The starting design was an antibody Fv directed at a DUF4440 domain-containing protein from Burkholderiaceae, and its heavy chain made most of the contacts.

Target sequence: MNEADVQQEVIRLEQARCRALIEADIGSLEKLVSDDVVHVHANGKTDDKAAYLSMVEKQIRFLEASRQELDVRVYGDAAIATGRLDQVIELKQTAQRINMHVMTTQVWVKRDAIWQQVSQSQCQIGGFDLDTQLVGNPRH

Starting design: VH: EVQLVESGGGLVQPGGSLRLSCAASGFTIENAFIHWVRQAPGKGLEWVASIVAILGYTYYADSVKGRFTISADTSKNTAYLQMNSLRAEDTAVYYCARSQGLSLLYWGQGTLVTVSS VL: DIQMTQSPSSLSASVGDRVTITCRASQRDRGNNVLAWYQQKPGKAPKLLIYSNDKRASGVPSRFSGSRSGTDFTLTISSLQPEDFATYYCQQIDKKFIITFGQGTKVEIK

Predicted complex (target, then binder):
Amino acid sequence: MNEADVQQEVIRLEQARCRALIEADIGSLEKLVSDDVVHVHANGKTDDKAAYLSMVEKQIRFLEASRQELDVRVYGDAAIATGRLDQVIELKQTAQRINMHVMTTQVWVKRDAIWQQVSQSQCQIGGFDLDTQLVGNPRH
Amino acid sequence: EVQLVESGGGLVQPGGSLRLSCAASGFTIENAFIHWVRQAPGKGLEWVASIVAILGYTYYADSVKGRFTISADTSKNTAYLQMNSLRAEDTAVYYCARSQGLSLLYWGQGTLVTVSS
Amino acid sequence: DIQMTQSPSSLSASVGDRVTITCRASQRDRGNNVLAWYQQKPGKAPKLLIYSNDKRASGVPSRFSGSRSGTDFTLTISSLQPEDFATYYCQQIDKKFIITFGQGTKVEIK
């Protein structure tokens, strides 16, 4: 694959990850993130694969997940994707909706002809916003 | 049954420190907004601090910024309020509360903090 | 900052009276027009009565109702009962997670 082909593939995989979040598609997420994945939050908290999948399955509903611009730099069998990620989440237990705006840096690695995400770090763009409008929020 | 139980209140000198605990049961504290709300004797309710442990973010009232720290230990299902540089105006009953939607549906019984010479 | 002006600060009423308590949110708030109401009896934690302006929390009697007109929010007790003598608070949360309570309304026996 030339560099442009790898860039397009990583963008496609990140778009698939965003769709899988919205659909709560754990099976797709298991294939997209590596067994050794590390997610680093803005406060330094790190999540392994089990914590990441559990978050999506049990803790957070992703209502929106979209990329503005994703800059992909290729280094052999590794690629670094940097760009803005805008998300709307809902805490499943308590029904708060939060608008999240982050800048992310991701590392994708090809192993056995398969690209997987091995790292993601997030830096918030301003503070997160609580959704305080009257919407059809479920009540528990 | 959702329950919140505060502990750690007591008498402390001005400039002293105290740590409050909020033990949660019937839900996972990581997945909730947890708040500290205080009430000075004969006065109204005043929000103090909030934590959203799954997101790793904390929020503080201006009156306590730099002196109070809210935290959570998800392995113990417990939230904490570390209170430093205490002042007489910090004297209050301190409640732990959990949100549901945009409201505070669940409250603990409160724990009294008295800051007095 | 959200400022909420709750009125009256106290009132005296008899069993069976209709009681109305008002909160006015400042036009400078960053929050929504969504408000909660709480009842607090002496020595007890507050109890949620009304959420989302006009929805009763579970187990709250139908004599309690909430409404909104612009930045004015109202709690109404249609026929005051002996157990309703308490202090009432309104509460709002803004988009930056700041929680603000009204100063309270004490409802006393006339």
């Amino acid at each position: 694959m030339n560099e442009a082909d790898v860039q397009q593939e990583v963008i496609r995989l990140e778009q698939a990850r965003c769709r899988a979040l919205i659909e709560a598609d754990i099976g797709s997420l298991e294939k997209l993130v590596s067994d050794d994945v590390v997610h680093v939050h803005a406060n330094g908290k790190t999540d392994d694969k089990a914590a990441y999948l559990s978050m999506v399955e049990k803790q957070i509903r992703f209502l929106e997940a979209s990329r503005q611009e994703l800059d992909v730099r290729v280094y052999g069998d590794a690629a670094i994707a940097t760009g803005r990620l805008d998300q709307v989440i809902e805490l499943k237990q308590t029904a708060q909706r939060i608008n999240m705006h982050v800048m992310t840096t991701q590392v994708w690695v090809k192993r056995d002809a398969i690209w997987q995400q091995v790292s993601q770090s997030q830096c918030q763009i301003g503070g997160f916003d609580l959704d305080t409008q009257l919407v059809g929020n479920p009540r528990h | 049954e959702v329950q919140l139980v505060e502990s750690g209140g007591g008498l402390v000198q001005p400039g002293g420190s105290l740590r409050l605990s909020c033990a949660a049961s019937g839900f996972t504290i990581e997945n909730a907004f947890i708040h500290w709300v205080r009430q000075a004797p004969g006065k109204g309710l005043e929000w103090v601090a909030s934590i959203v442990a799954i997101l790793g973010y904390t929020y503080y009232a201006d009156s306590v910024k730099g002196r109070f720290t809210i935290s959570a230990d998800t392995s113990k299902n417990t939230a904490y309020l570390q209170m430093n540089s205490l002042r007489a105006e910090d004297t209050a009953v301190y409640y732990c509360a959990r949100s549901q939607g945009l409201s505070l549906l669940y409250w603990g019984q409160g724990t009294l903090v008295t800051v007095s010479s | 900052d959200i400022q909420m002006t709750q009125s009256p600060s106290s009132l005296s009423a008899s069993v069976g009276d209709r009681v109305t308590i008002t909160c006015r949110a400042s036009q400078r708030d960053r929050g929504n027009n969504v408000l909660a109401w709480y009842q607090q009896k002496p020595g007890k934690a507050p109890k949620l009565l009304i959420y989302s302006n006009d929805k009763r929390a579970s187990g709250v009697p139908s004599r309690f109702s909430g409404s909104r007109s612009g930045t004015d929010f109202t709690l109404t007790i249609s026929s005051l009962q002996p157990e309703d003598f308490a202090t009432y608070y309104c509460q709002q949360i803004d988009k930056k997670f700041i929680i603000t309570f009204g100063q309270g309304t004490k409802v006393e026996i006339k």

Because every structure and outcome here is a model prediction, experiments might show something different. Numbering is sequential along each chain; antibody residues are marked heavy or light, and all others belong to the target.

Heavy CDR-H1 lay against Lys45, Gln59 and Gln93, while CDR-H2 covered a largely hydrophobic patch including Ile60, Ile89 and Met100. CDR-H3 hydrogen-bonded through its backbone to Thr94 and Gln96. Heavy Leu102, light Ile93 and light Phe97 gathered around the target's Leu130, beside a salt bridge from light Lys96 to Asp129.

Bearing heavy N31S and F33L, both in CDR-H1, the first variant was predicted to bind more strongly. Heavy Ser31 still touched Gln59 but gave up the asparagine's hydrogen bonds. Heavy Leu33 kept Gln96 and released Leu91 and Ile98, with heavy Val52 taking over at Leu91. Smaller side chains may have let the loop settle more comfortably, though neither mutation can be credited alone. Both were carried forward.

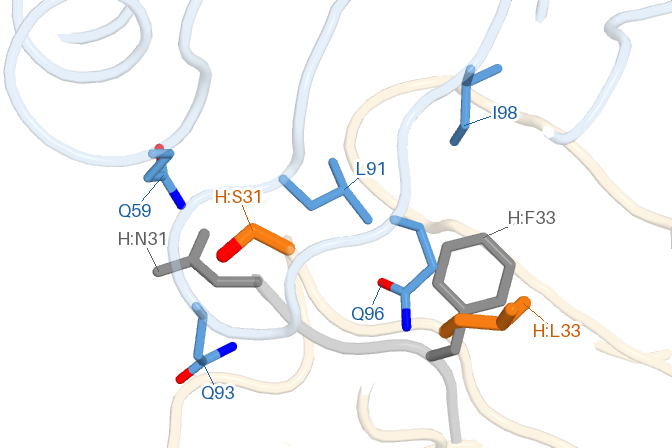
Heavy N31S and F33L are shown near Gln59, Leu91, Gln93, Gln96 and Ile98, with old side chains gray, new ones orange and target residues blue. Dashes in these pictures mark polar contacts in a single prediction; the text goes by what most predictions agree on, which may be fewer bonds.

Under heavy V52I and L102I, predicted affinity moved sharply downward from the best design so far. Heavy Ile52 in CDR-H2 met Leu91 as valine had. Heavy Ile102 in CDR-H3 kept Leu130 but lost Thr132, and neighbouring heavy Gly101 lost its bond to Gln96. Isoleucine branches closer to the backbone than leucine, which may have suited this loop poorly.

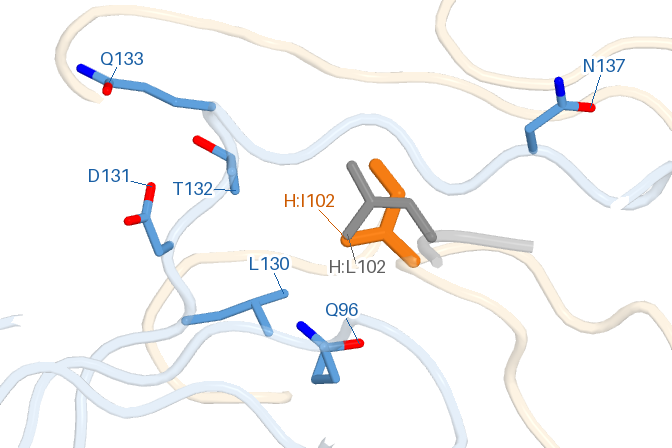
Heavy L102I is shown with Gln96 and the target loop around Leu130 and Thr132.

With heavy Y57F and L102I, modelled binding weakened greatly. Removing the hydroxyl from heavy Tyr57 in CDR-H2 cost a hydrogen bond to the Phe128 backbone, along with packing on Gln124 and Gly127. Heavy Ile102 again missed Thr132, making it the shared suspect in two large losses.

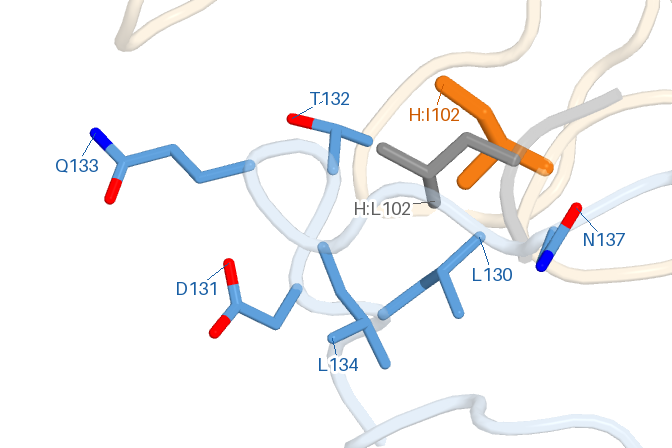
Heavy L102I is shown beside Leu130, Asp131, Thr132 and Gln133.

When the heavy S31H and light F97W variant was set against the best design so far, its predicted binding was far inferior. Heavy His31 added contact with Gln93, but light Trp97 in CDR-L3 lost Ile98 and Asp129. The antibody shifted, and heavy Gly101 lost its bonds to Thr94 and Gln96. Either larger side chain could have displaced it.

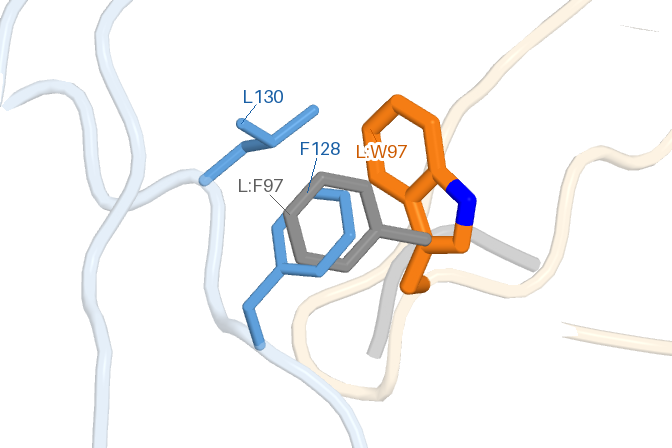
Light F97W is shown with Phe128 and Leu130, the old binder laid onto the new pose.

Against the target, heavy F27G and L102Y made for a much worse binder in the model. Glycine removed the CDR-H1 ring that had rested on Gln93, and heavy Glu30 lost its salt bridge to Lys45. Heavy Tyr102 kept Leu130 and Thr132 and added a hydrogen bond to the Asp131 backbone, so a new bond was no guarantee of a better design.

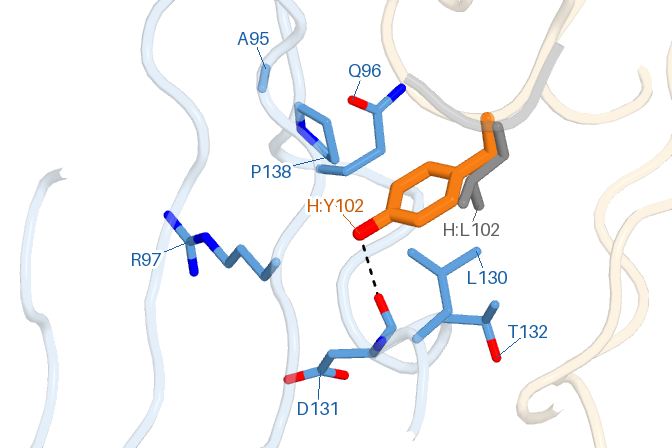
Heavy L102Y is shown with Gln96, Leu130, Asp131 and Thr132.

The computed outcome of heavy Y57P and G101F was a large loss of binding. Heavy Pro57 retained only packing on Phe128, and heavy Phe101 merely grazed Thr94 and Gln96, where glycine had formed hydrogen bonds. Proline restricts a backbone while glycine frees it, so either mutation could have reshaped its loop.

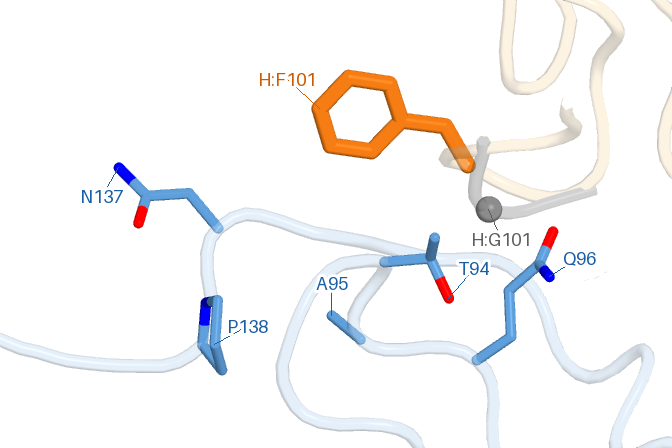
Heavy G101F is shown near Thr94, Ala95 and Gln96.

Bearing heavy L102V and light N53Q, the antibody was expected to bind far less strongly. The shorter heavy Val102 scarcely reached Leu130, the pose moved, and heavy Gly101 lost its bond to Thr94. Light Asn53 in CDR-L2 had only brushed Leu134, and glutamine made no lasting contact, so the lost leucine seemed the likelier cause.

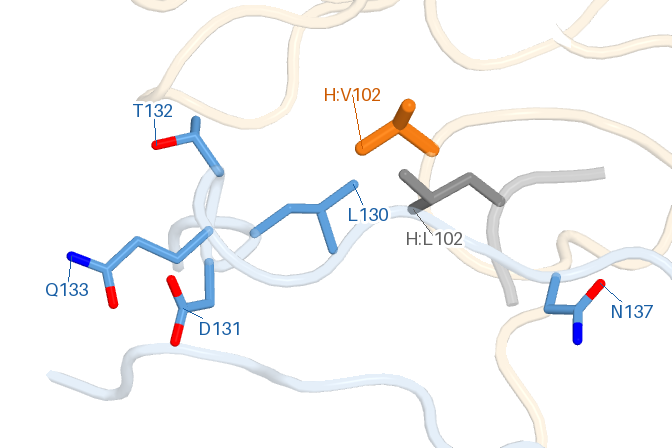
Heavy L102V is shown beside Leu130, Asp131 and Thr132.

Under heavy G101H and light F97M, predicted affinity fell steeply. Heavy His101 lost glycine's backbone bonds, while light Met97 held Leu130 but let go of Ile98, Phe128 and Asp129. A flexible chain probably covered this surface less well than a flat ring, though the two effects could not be separated.

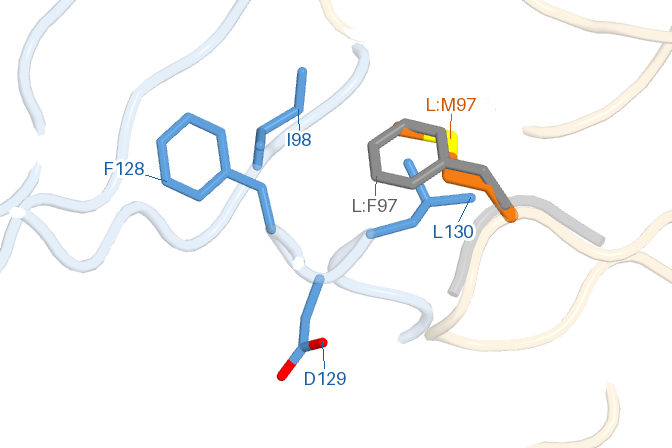
Light F97M is shown with Ile98, Phe128, Asp129 and Leu130.

With heavy I54V and Q100E, modelled binding weakened. Heavy Val54 in CDR-H2 preserved the packing on Met55, Gln59 and Ile60 and added a backbone bond to Lys45. In CDR-H3, heavy Gln100 had rested on Thr94, Pro138 and His140, whereas glutamate made only glancing contacts, perhaps because a charge is costly to bury. Heavy Phe27 and Thr28 also lost Gln93.

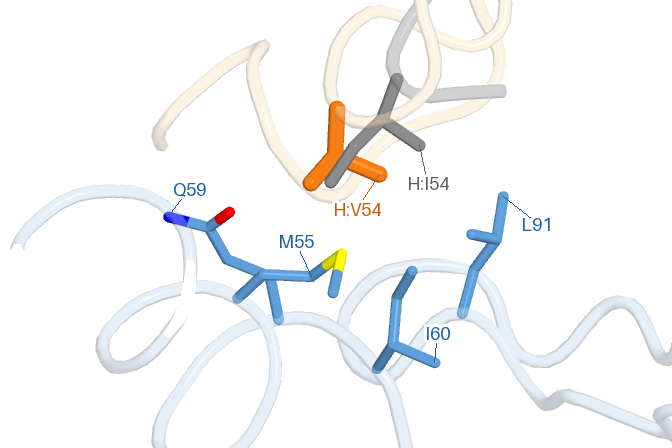
Heavy I54V is shown with Met55, Gln59, Ile60 and Leu91.

The heavy Q100L and S103N variant proved far inferior to the best design so far in predicted binding. Heavy Leu100 hardly met Thr94, heavy Asn103 lost serine's hydrogen bond to His140, and heavy Phe27 and Thr28 again left Gln93. With neither a charged nor a hydrophobic replacement keeping its contacts, neutral, polar glutamine looked the better fit.

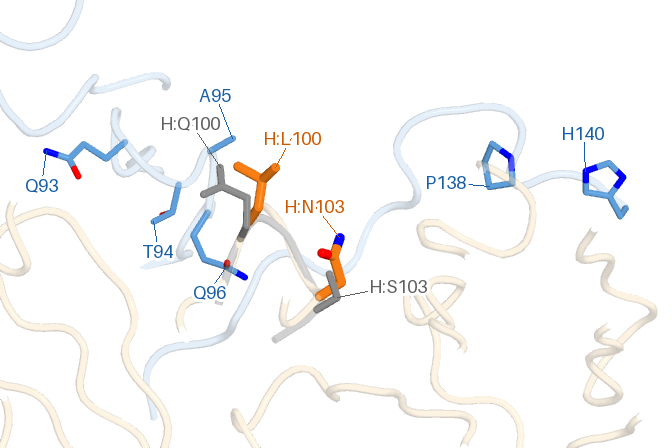
Heavy Q100L and S103N are shown with Gln93, Thr94, Pro138 and His140.

Heavy Y57F and R98Y made for an essentially unchanged binder in the model. Heavy Phe57 again kept only Phe128, heavy Tyr98 in CDR-H3 packed on Thr94 as arginine had, and heavy Ser99 gained bonds to Gln96. Unless those gains masked a cost, the hydroxyl of heavy Tyr57 was dispensable, pointing further to L102I in the earlier pairing. Neither mutation was kept.

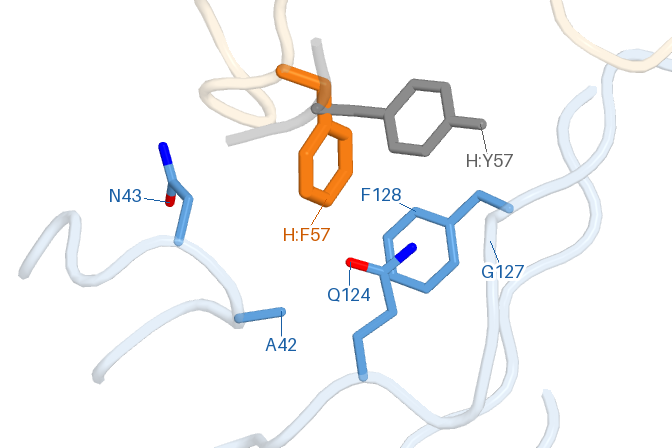
Heavy Y57F is shown near Gln124, Gly127 and Phe128.

The predicted outcome of heavy V52I and Y57N was a gain in binding. Heavy Asn57 stayed against Phe128 and hydrogen-bonded to Gln124, on which tyrosine had only packed, while heavy Ile52 just brushed Leu91 and Ile98. Pairing two amides plausibly helped, although neither mutation was tested alone. V52I was evidently tolerable here, casting more suspicion on its former partner, L102I. Both new mutations joined N31S and F33L in the best design so far.

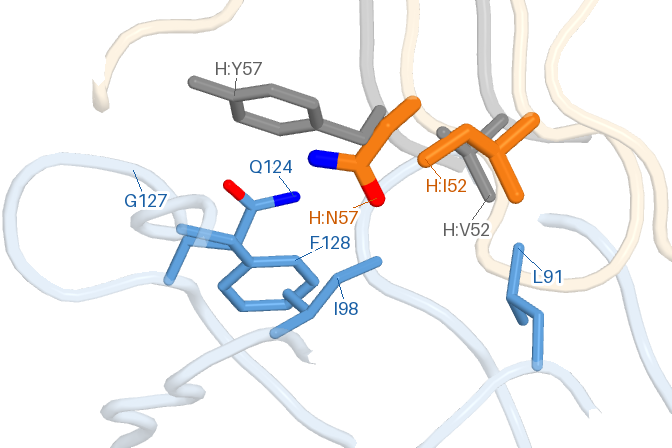
Heavy Y57N and V52I are shown with Leu91, Ile98, Gln124 and Phe128.

Bearing heavy F27L and S99R, the antibody was predicted to bind much less strongly. Heavy Phe27 had packed on Gln93, and heavy Ser99 had sat lightly against Thr94 and Gln96. Arginine may have been too large there, but the variant could not be placed reliably, so contacts cannot explain the result.

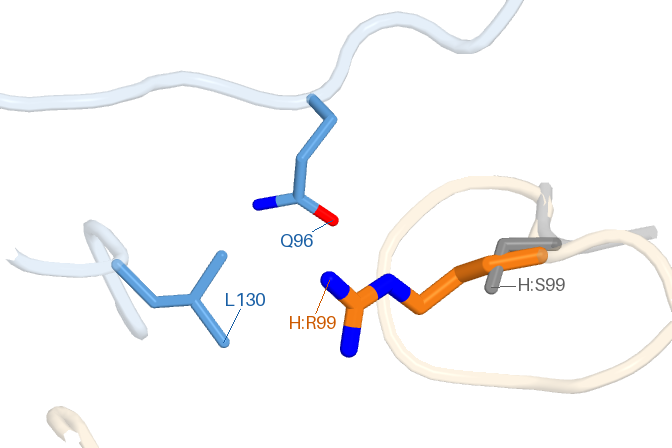
Heavy S99R is shown with Gln96 and Leu130.

Under heavy L33I and G101Y, computed affinity dropped a long way. Heavy Ile33 kept Gln96 and added Leu91, but heavy Tyr101 lost the backbone bonds to Thr94 and Gln96. Heavy Phe27 and Ser31 also lost their packing and backbone bond, respectively, at Gln93.

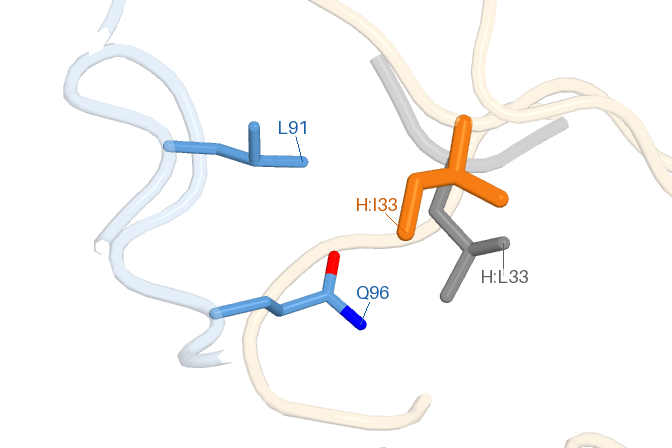
Heavy L33I is shown beside Leu91 and Gln96.

With heavy I54V and G101Y, predicted binding held steady. Heavy Tyr101 again forfeited glycine's bonds, and heavy Glu30 lost its links to Lys45 and Gln59. However, heavy Val54 bonded to Lys45 through its backbone, and heavy Ser31 paired with the Gln93 backbone, possibly compensating. Glycine was therefore replaceable in at least one setting. Neither mutation was retained.

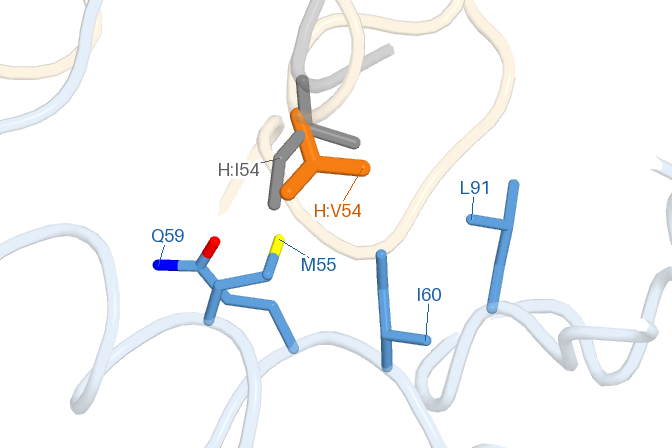
Heavy I54V is shown near Met55, Gln59, Ile60 and Leu91.

Set against the best design so far, the heavy A32V and light F97M variant was inferior in modelled binding. Heavy Val32 in CDR-H1 pressed more closely on Gln93 and Thr94 than alanine had, while heavy Phe27 and Arg98 lost those respective partners, suggesting crowding. Light Met97 kept Ile98 and Leu130, so its share in the loss was unclear.

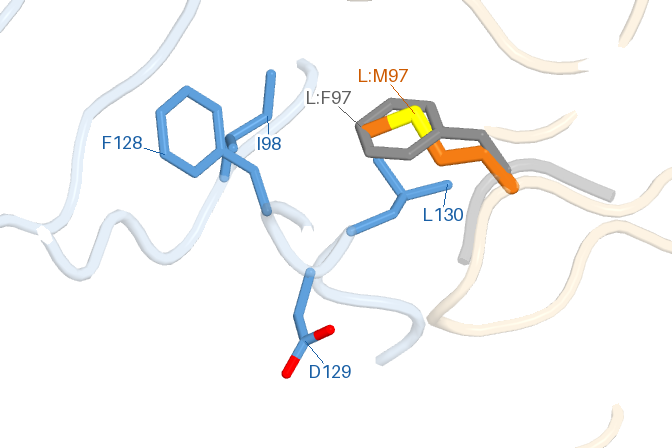
Light F97M is shown beside Ile98, Phe128, Asp129 and Leu130.

Heavy A53P and T58E, both in CDR-H2, left the binder about the same by prediction. Heavy Pro53 skimmed Lys45 as alanine had, and heavy position 58 made no lasting contact with either side chain. These peripheral positions apparently had little influence, and neither mutation was adopted.

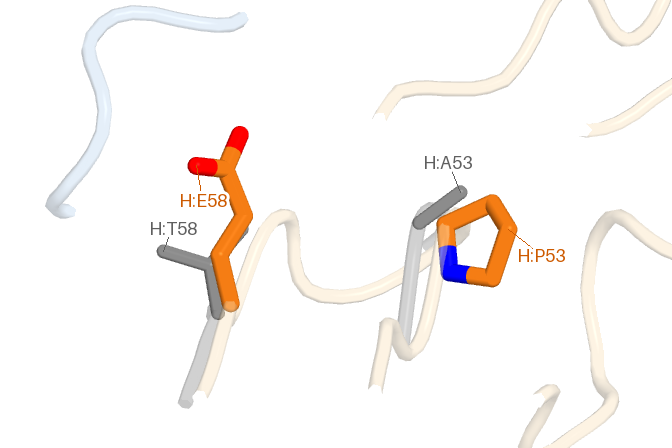
Heavy A53P and T58E are shown with no target residue close enough to draw.

The best design overall carried heavy N31S, F33L, V52I and Y57N. It was predicted to bind better than the start, with a confidently modelled interface.

Final design: VH: EVQLVESGGGLVQPGGSLRLSCAASGFTIESALIHWVRQAPGKGLEWVASIIAILGNTYYADSVKGRFTISADTSKNTAYLQMNSLRAEDTAVYYCARSQGLSLLYWGQGTLVTVSS VL: DIQMTQSPSSLSASVGDRVTITCRASQRDRGNNVLAWYQQKPGKAPKLLIYSNDKRASGVPSRFSGSRSGTDFTLTISSLQPEDFATYYCQQIDKKFIITFGQGTKVEIK

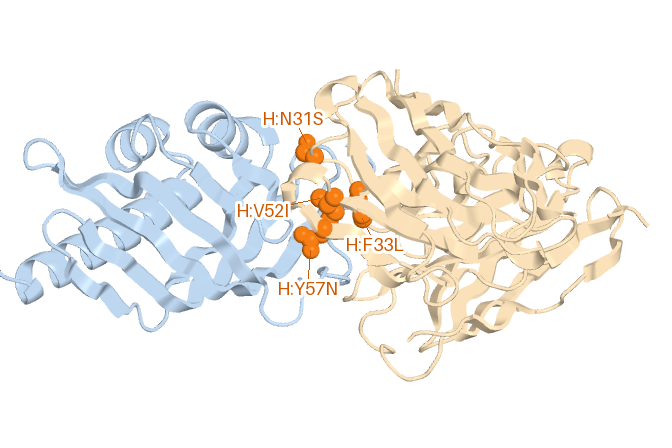
The whole final complex is shown with the target pale blue, the binder pale orange and the changed side chains as orange spheres.

For this target, the predictions favor a hydrophobic cluster around Leu130: leucine at heavy 102, with light Ile93 and Phe97, flanked by light Lys96 pairing with Asp129. They favor heavy Gln100 and Gly101 against the loop bearing Thr94 and Gln96, and heavy Phe27 on Gln93. Heavy Glu30 supplies a negative charge for Lys45, while aliphatic heavy 54 and 55 cover the patch around Ile60, Ile89 and Met100. The gains came with smaller side chains at heavy 31 and 33, and with a short amide at heavy 57, facing Gln124, alongside heavy Ile52.

The predictions argue against replacing heavy Leu102, Phe27, Gln100 or light Phe97, since every variant that did so fared worse, and bulk at heavy 101 usually accompanied a large loss. Because mutations came in pairs, these preferences remain inferences, best supported at heavy 102, where even the similar isoleucine and valine appeared only in much poorer designs.